Student: The target is the endoribonuclease YbeY from Limosilactobacillus fermentum.

Target sequence: MELQLRDHTEGKLQPSQERLAEKALAQAAERLDVPEQAEMSLTFVLNPEIRELNRDYRGIDRATDVISFAIEDDDDLANLPAEIRAELPVELGDLVISIDKVTEQALFLNHSADRELGYLLVHGFLHLNGYDHEEPADEEKMFTLQEEILDGLGLSR

Starting minibinder: EIRIFQDEDGEWYRRIEKTAKGYYTLKYKYNDPDESDLDNATFYIYDEDGNEMVFDKDEAKSFLASL

Tutor: All structures and binding effects discussed here are computed predictions, not measurements.

Student: What happens in the first round, with E1->P/K18->E?

Tutor: The pair is predicted to be strongly deleterious. In the parent, binder E1 makes a backbone hydrogen bond with target E72, while K18 lies against target E147 and forms a salt bridge with D151. The variant cannot be placed reliably, so its contacts are unknown. Glutamate facing two acids could be repelled, but the mutations are not separated.

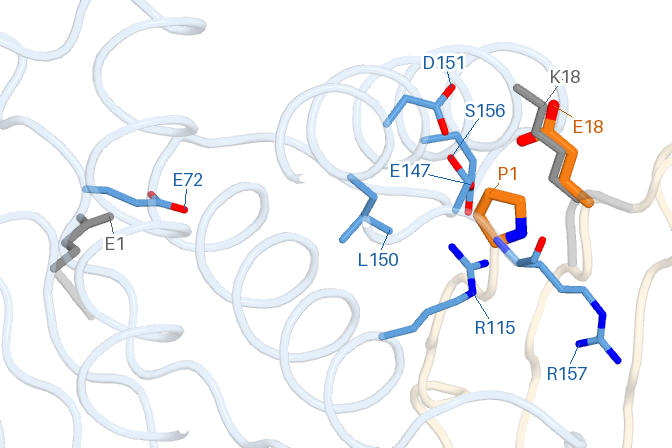
E1->P/K18->E overlaid on the parent pose near target E72, E147 and D151, with old side chains gray, new ones orange and target residues blue. The close-ups each come from a single predicted structure, whose polar contacts are dashed; a bond that most other predictions lack is treated as absent in the text.

Student: And Q6->F?

Tutor: It is expected to enhance affinity. The binder's loop glutamine touches target R58 and hydrogen bonds to T64. Phenylalanine gives up that bond but rests against target Y57, R58 and I67, and binder E8 gains a salt bridge to R58. Covering this partly nonpolar patch probably outweighs the lost bond. This becomes the parent.

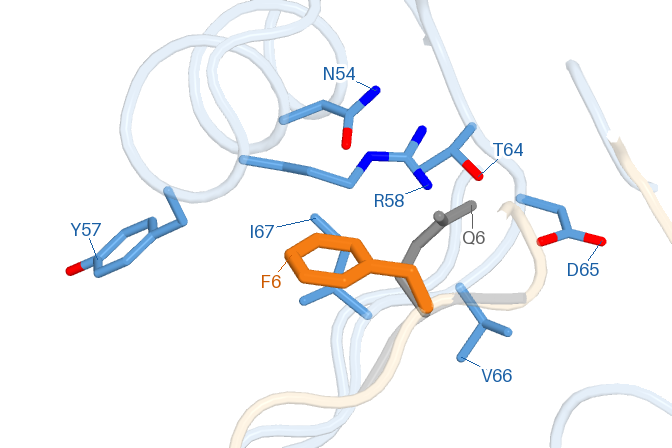
Q6->F with target Y57, R58, T64 and I67.

Student: What about K18->R/L64->F?

Tutor: Predicted binding is essentially unchanged, so the parent stays. Binder R18 keeps the lysine's contacts and adds a salt bridge to target E147. On the binder's helix, F64 meets target F108 and L109 just as leucine does. Both substitutions largely preserve the existing chemistry.

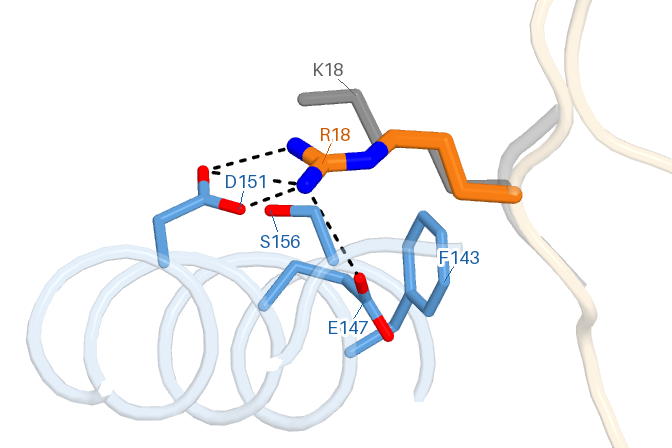
K18->R with target F143, E147 and D151.

Student: How does D9->Q/I16->R/L64->V fare?

Tutor: Predicted binding is reduced. Binder Q9 only grazes the target. In the second strand, R16 keeps isoleucine's contact with target F143 and adds a backbone hydrogen bond to Y119, but leaves E139. The smaller V64 loses target F108, a plausible cost, though its share is uncertain.

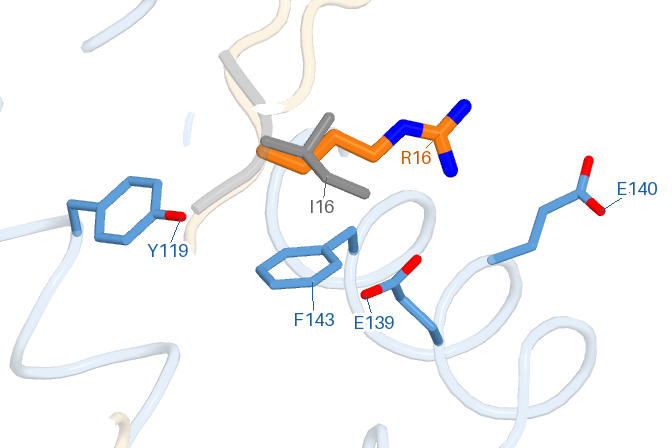
I16->R with target Y119, E139 and F143.

Student: Next is E17->S/S36->R.

Tutor: A large reduction in affinity is expected, and no dependable binding position emerges. Serine removes the charge that pairs binder E17 with target R157. Binder S36 sits at the edge of target R62, where another arginine might be repelled. Either could contribute.

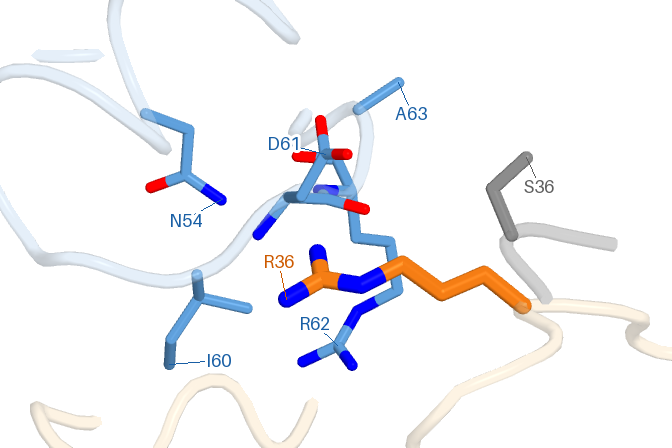
S36->R overlaid on the parent pose near target D61, R62 and A63.

Student: What does D34->G/K57->Y do?

Tutor: This combination is predicted to be beneficial and is carried forward. Binder D34 has no lasting target contact, whereas G34 makes a backbone hydrogen bond to target R51, perhaps helped by glycine's flexibility. On the binder's helix, Y57 settles against target F108, which lysine only brushes. Binder Y30 also gains a hydrogen bond to target K101. The two mutations cannot be credited separately.

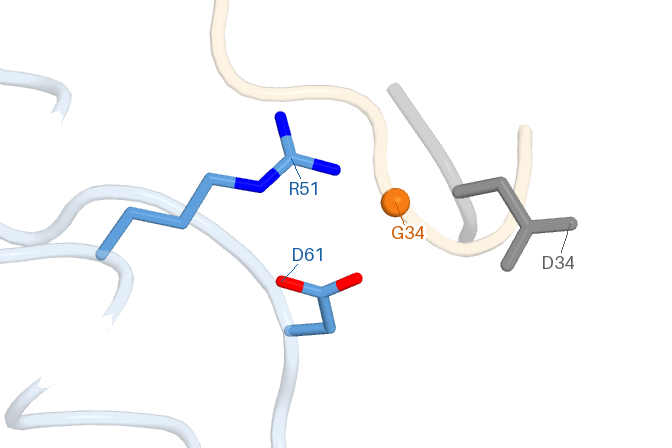
D34->G with target R51 and D61.

Student: And I16->K/G34->D/E35->D?

Tutor: Together they are expected to reduce affinity. Binder K16 holds on to target F143 but not E139, and D35 stays as peripheral as the glutamate. Restoring D34 forfeits the backbone bond to target R51, which may explain some of the decline.

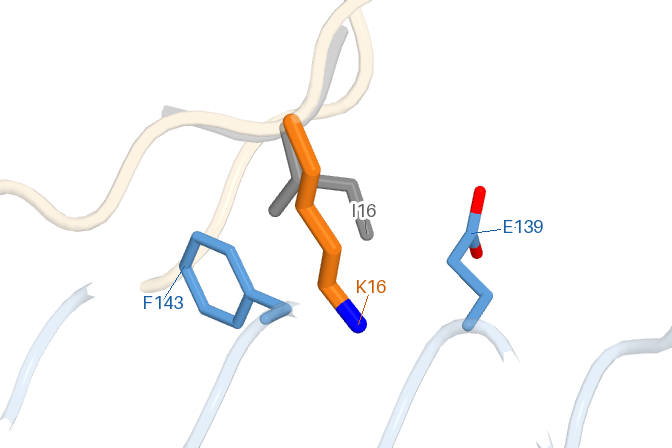
I16->K with target E139 and F143.

Student: What about L64->R alone?

Tutor: It is predicted to be deleterious. The arginine still lies against target F108 and L109 and even hydrogen bonds to the L109 backbone, but it brings positive charge near target R157. Binder E17 also loses its salt bridge to R157. The site appears to prefer an uncharged, hydrophobic side chain.

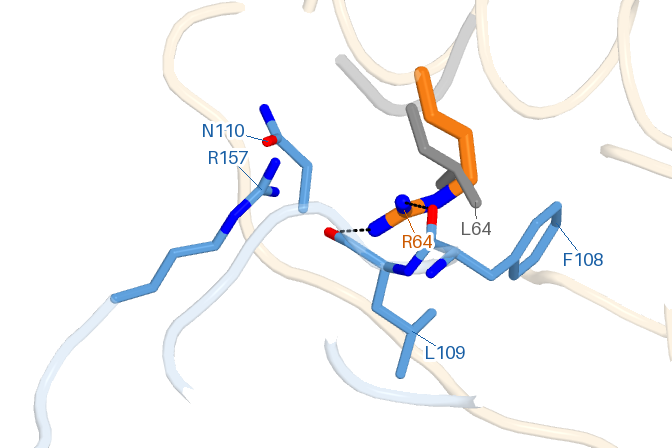
L64->R with target F108, L109 and R157.

Student: Then R14->K/Y57->F?

Tutor: The pair is predicted to be neutral and is not kept. Binder K14 retains arginine's salt bridge to target E139, and binder F57 retains tyrosine's contact with target F108. The charge and the ring seem to matter more than the exact residues.

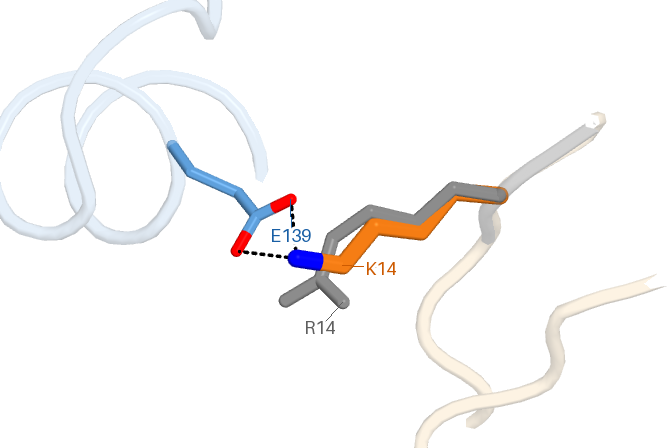
R14->K with target E139.

Student: What comes of R15->E/K61->R/L64->D?

Tutor: Predicted binding is sharply reduced, and the binder adopts a different pose. Reversing the charge of binder R15 loses its salt bridge to target E116 and its contact with Y119. D64 scarcely reaches target F108 and leaves L109 and R157. Binder R61 gains a salt bridge to target E104, evidently too little to compensate.

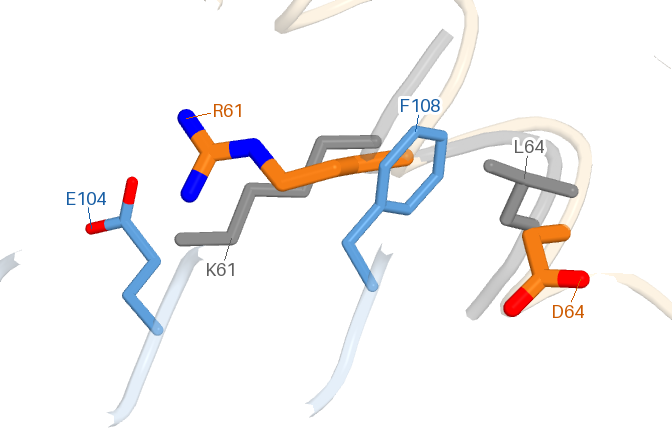
K61->R/L64->D near target E104 and F108, with the parent overlaid on the variant's pose.

Student: How about E17->D/Y23->I/E35->F?

Tutor: This set is predicted to be deleterious. The shorter binder D17 pairs with target R115 but loses glutamate's contacts with L109 and R157. Binder I23 touches target F143 as tyrosine does, and F35 remains at the fringe of target R62. Lost reach at 17 is one possible cause.

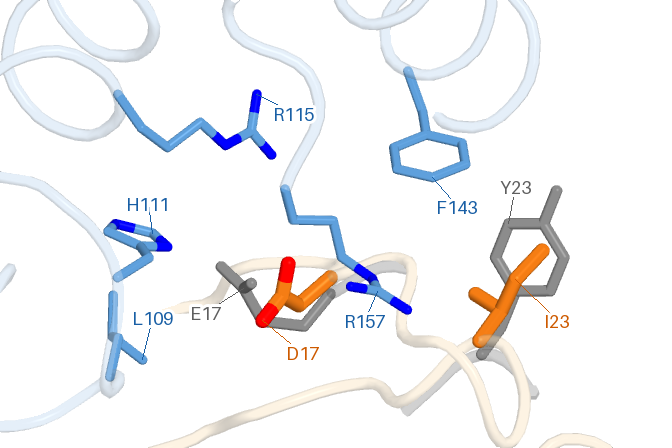
E17->D/Y23->I with target L109, R115, F143 and R157.

Student: And I16->K/D39->S/L64->F?

Tutor: Predicted binding is improved, making this the parent. Binder K16 leaves target E139, stays on F143 and gains a backbone hydrogen bond to Y119. S39 removes an acid near target E104, possibly easing repulsion, while F64 keeps leucine's partners. Binder E17 gains a salt bridge to target R115. Both K16 and F64 appear in earlier rounds without a gain, so context seems to matter, and the contacts do not single out a cause.

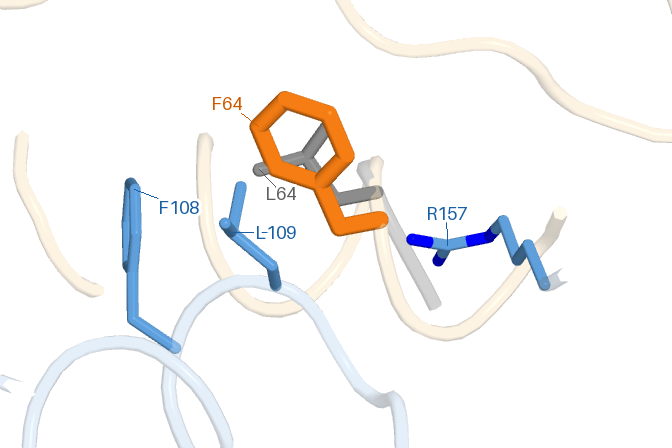
L64->F with target F108, L109 and R157.

Student: What does K16->L/Y23->I/E35->A do?

Tutor: It is expected to enhance affinity and is carried forward. Binder L16 keeps the backbone bond to target Y119 while touching both E139 and F143, a combination the other residues tried there lack. I23 still meets target F143, and A35 preserves a backbone bond to target R62. Binder K18 gains contact with F143 but loses its salt bridge to target D151. Better nonpolar packing around F143 is a reasonable inference, though no mutation is isolated.

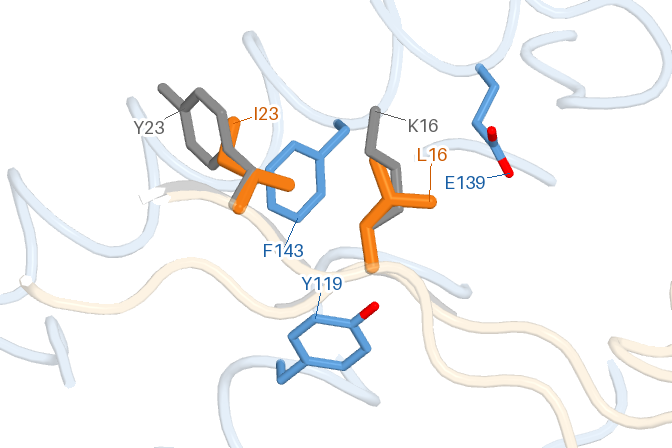
K16->L/Y23->I with target Y119, E139 and F143.

Student: Next is E1->P/Y30->S/D37->V.

Tutor: Predicted binding is reduced. Binder P1 keeps the backbone bond to target E72, and V37, like the aspartate, makes little contact. S30 loses tyrosine's packing against target R62 and its hydrogen bond to K101, and binder D7 loses its bond to target H133. Shortening residue 30 is a likely contributor.

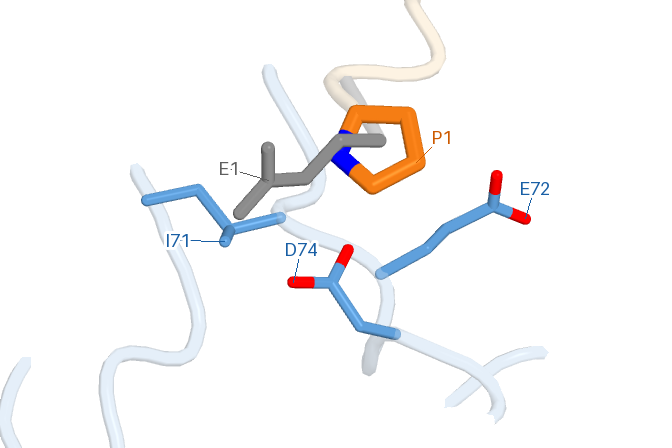
E1->P with target I71, E72 and D74.

Student: What about F6->M?

Tutor: It is predicted to be neutral, so F6 stays. Methionine keeps target R58 and I67, though it misses target Y57. A sizeable hydrophobic side chain seems sufficient here, with or without a ring.

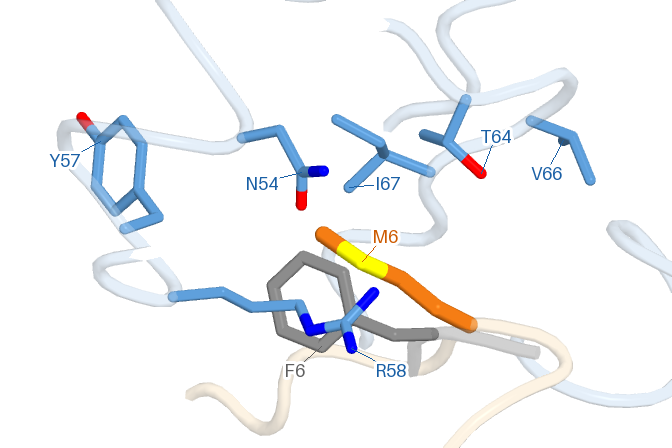
F6->M with target Y57, R58 and I67.

Student: And K18->Q/T19->K?

Tutor: Reduced affinity is expected. Binder Q18 only skims target F143 and E147, against which lysine packs. K19 trades threonine's contact with target R157 for a hydrogen bond to the target's L109 backbone. A long, positive side chain may suit position 18 better, but the change at 19 could matter too.

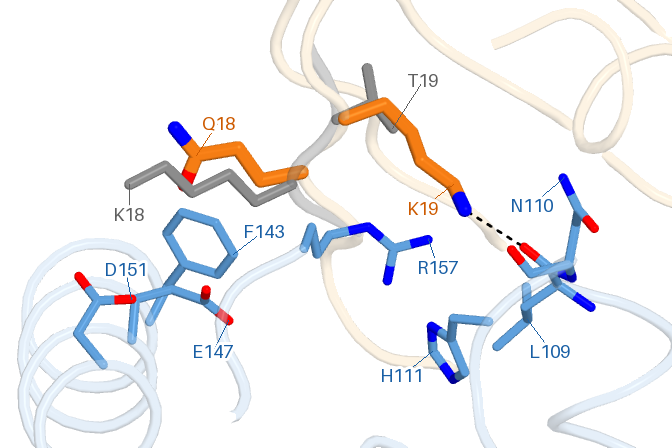
K18->Q/T19->K with target L109, F143, E147 and R157.

Student: How does F5->M/Y28->F fare?

Tutor: Predicted binding is about the same, and the parent is retained. Binder M5 keeps the backbone hydrogen bond to target S68 and the contact with H127, while losing phenylalanine's packing on S68 and A70. Binder F28 gives up only a glancing touch on target Q105. Preserved strand pairing may explain the tolerance.

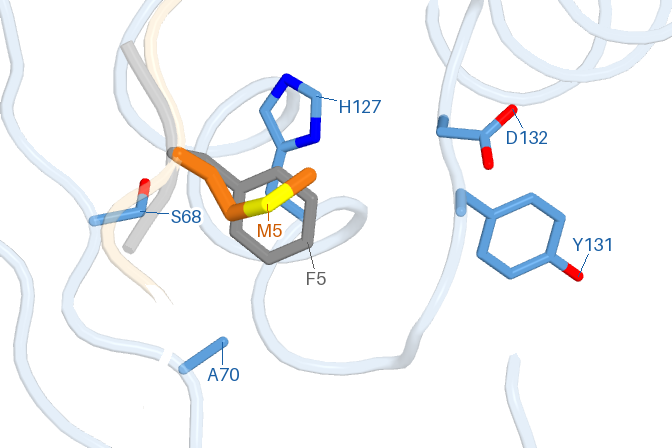
F5->M with target S68, A70 and H127.

Student: What happens with L16->I/A35->D/F64->L?

Tutor: The combination is predicted to be deleterious. Binder I16 still touches target E139 and F143 but lacks the backbone bond to Y119, and D35 loses the backbone bond to target R62. L64 keeps phenylalanine's partners. The missing bonds may contribute, as may binder E17 losing target R115.

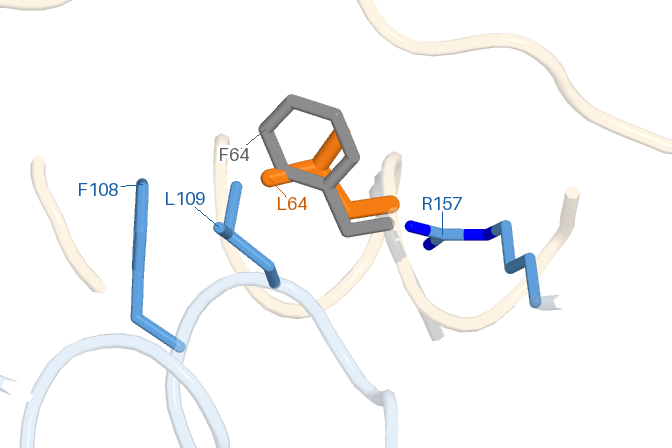
F64->L with target F108, L109 and R157.

Student: And D32->N?

Tutor: It is predicted to be neutral and is not adopted. Either binder residue hydrogen bonds to target R62 through its backbone, so the side-chain charge appears unimportant.

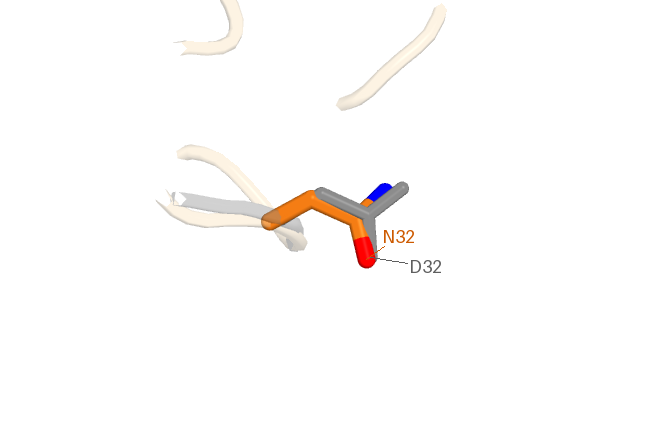
D32->N, with no target residue close enough to be drawn.

Student: Which design comes out best overall?

Tutor: The parent formed by K16->L/Y23->I/E35->A, whose predicted binding is greatly improved over the start, with a confidently modelled interface. Its net changes are Q6->F/I16->L/Y23->I/D34->G/E35->A/D39->S/K57->Y/L64->F.

Its sequence is: EIRIFFDEDGEWYRRLEKTAKGIYTLKYKYNDPGASDLSNATFYIYDEDGNEMVFDYDEAKSFFASL

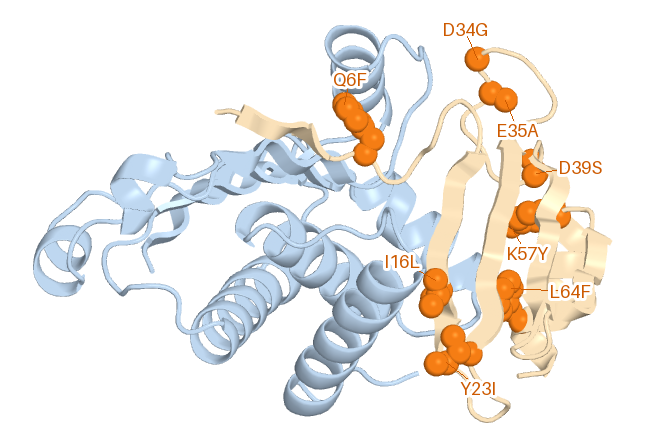
The whole final complex, with the target pale blue, the binder pale orange and side chains that differ from the start as orange spheres.

Student: What does this target want from a binder?

Tutor: The predictions favor a first strand whose backbone at 1, 3 and 5 pairs with target E72, A70 and S68, followed by phenylalanine or methionine at 6 against target R58 and I67. They favor hydrophobic cover elsewhere too: an aromatic at binder 57 and phenylalanine or leucine at 64 for target F108, and leucine at 16, alongside isoleucine at 23, for target F143.

In the second strand, the favored pattern is a positive residue at 14 for target E139, arginine at 15 for E116, glutamate at 17 for R115 and R157, and lysine or arginine at 18 beside E147. Binder Y30 bridges target R62 and K101, while the small G34 and A35 offer backbone bonds to target R51 and R62.

The predictions argue most directly against arginine at 64. They also disfavor designs with a smaller residue there, reversed charge at 15 or 18, shortened side chains at 17 or 30, or arginine at 36, although those lessons come from combined mutations and are less certain.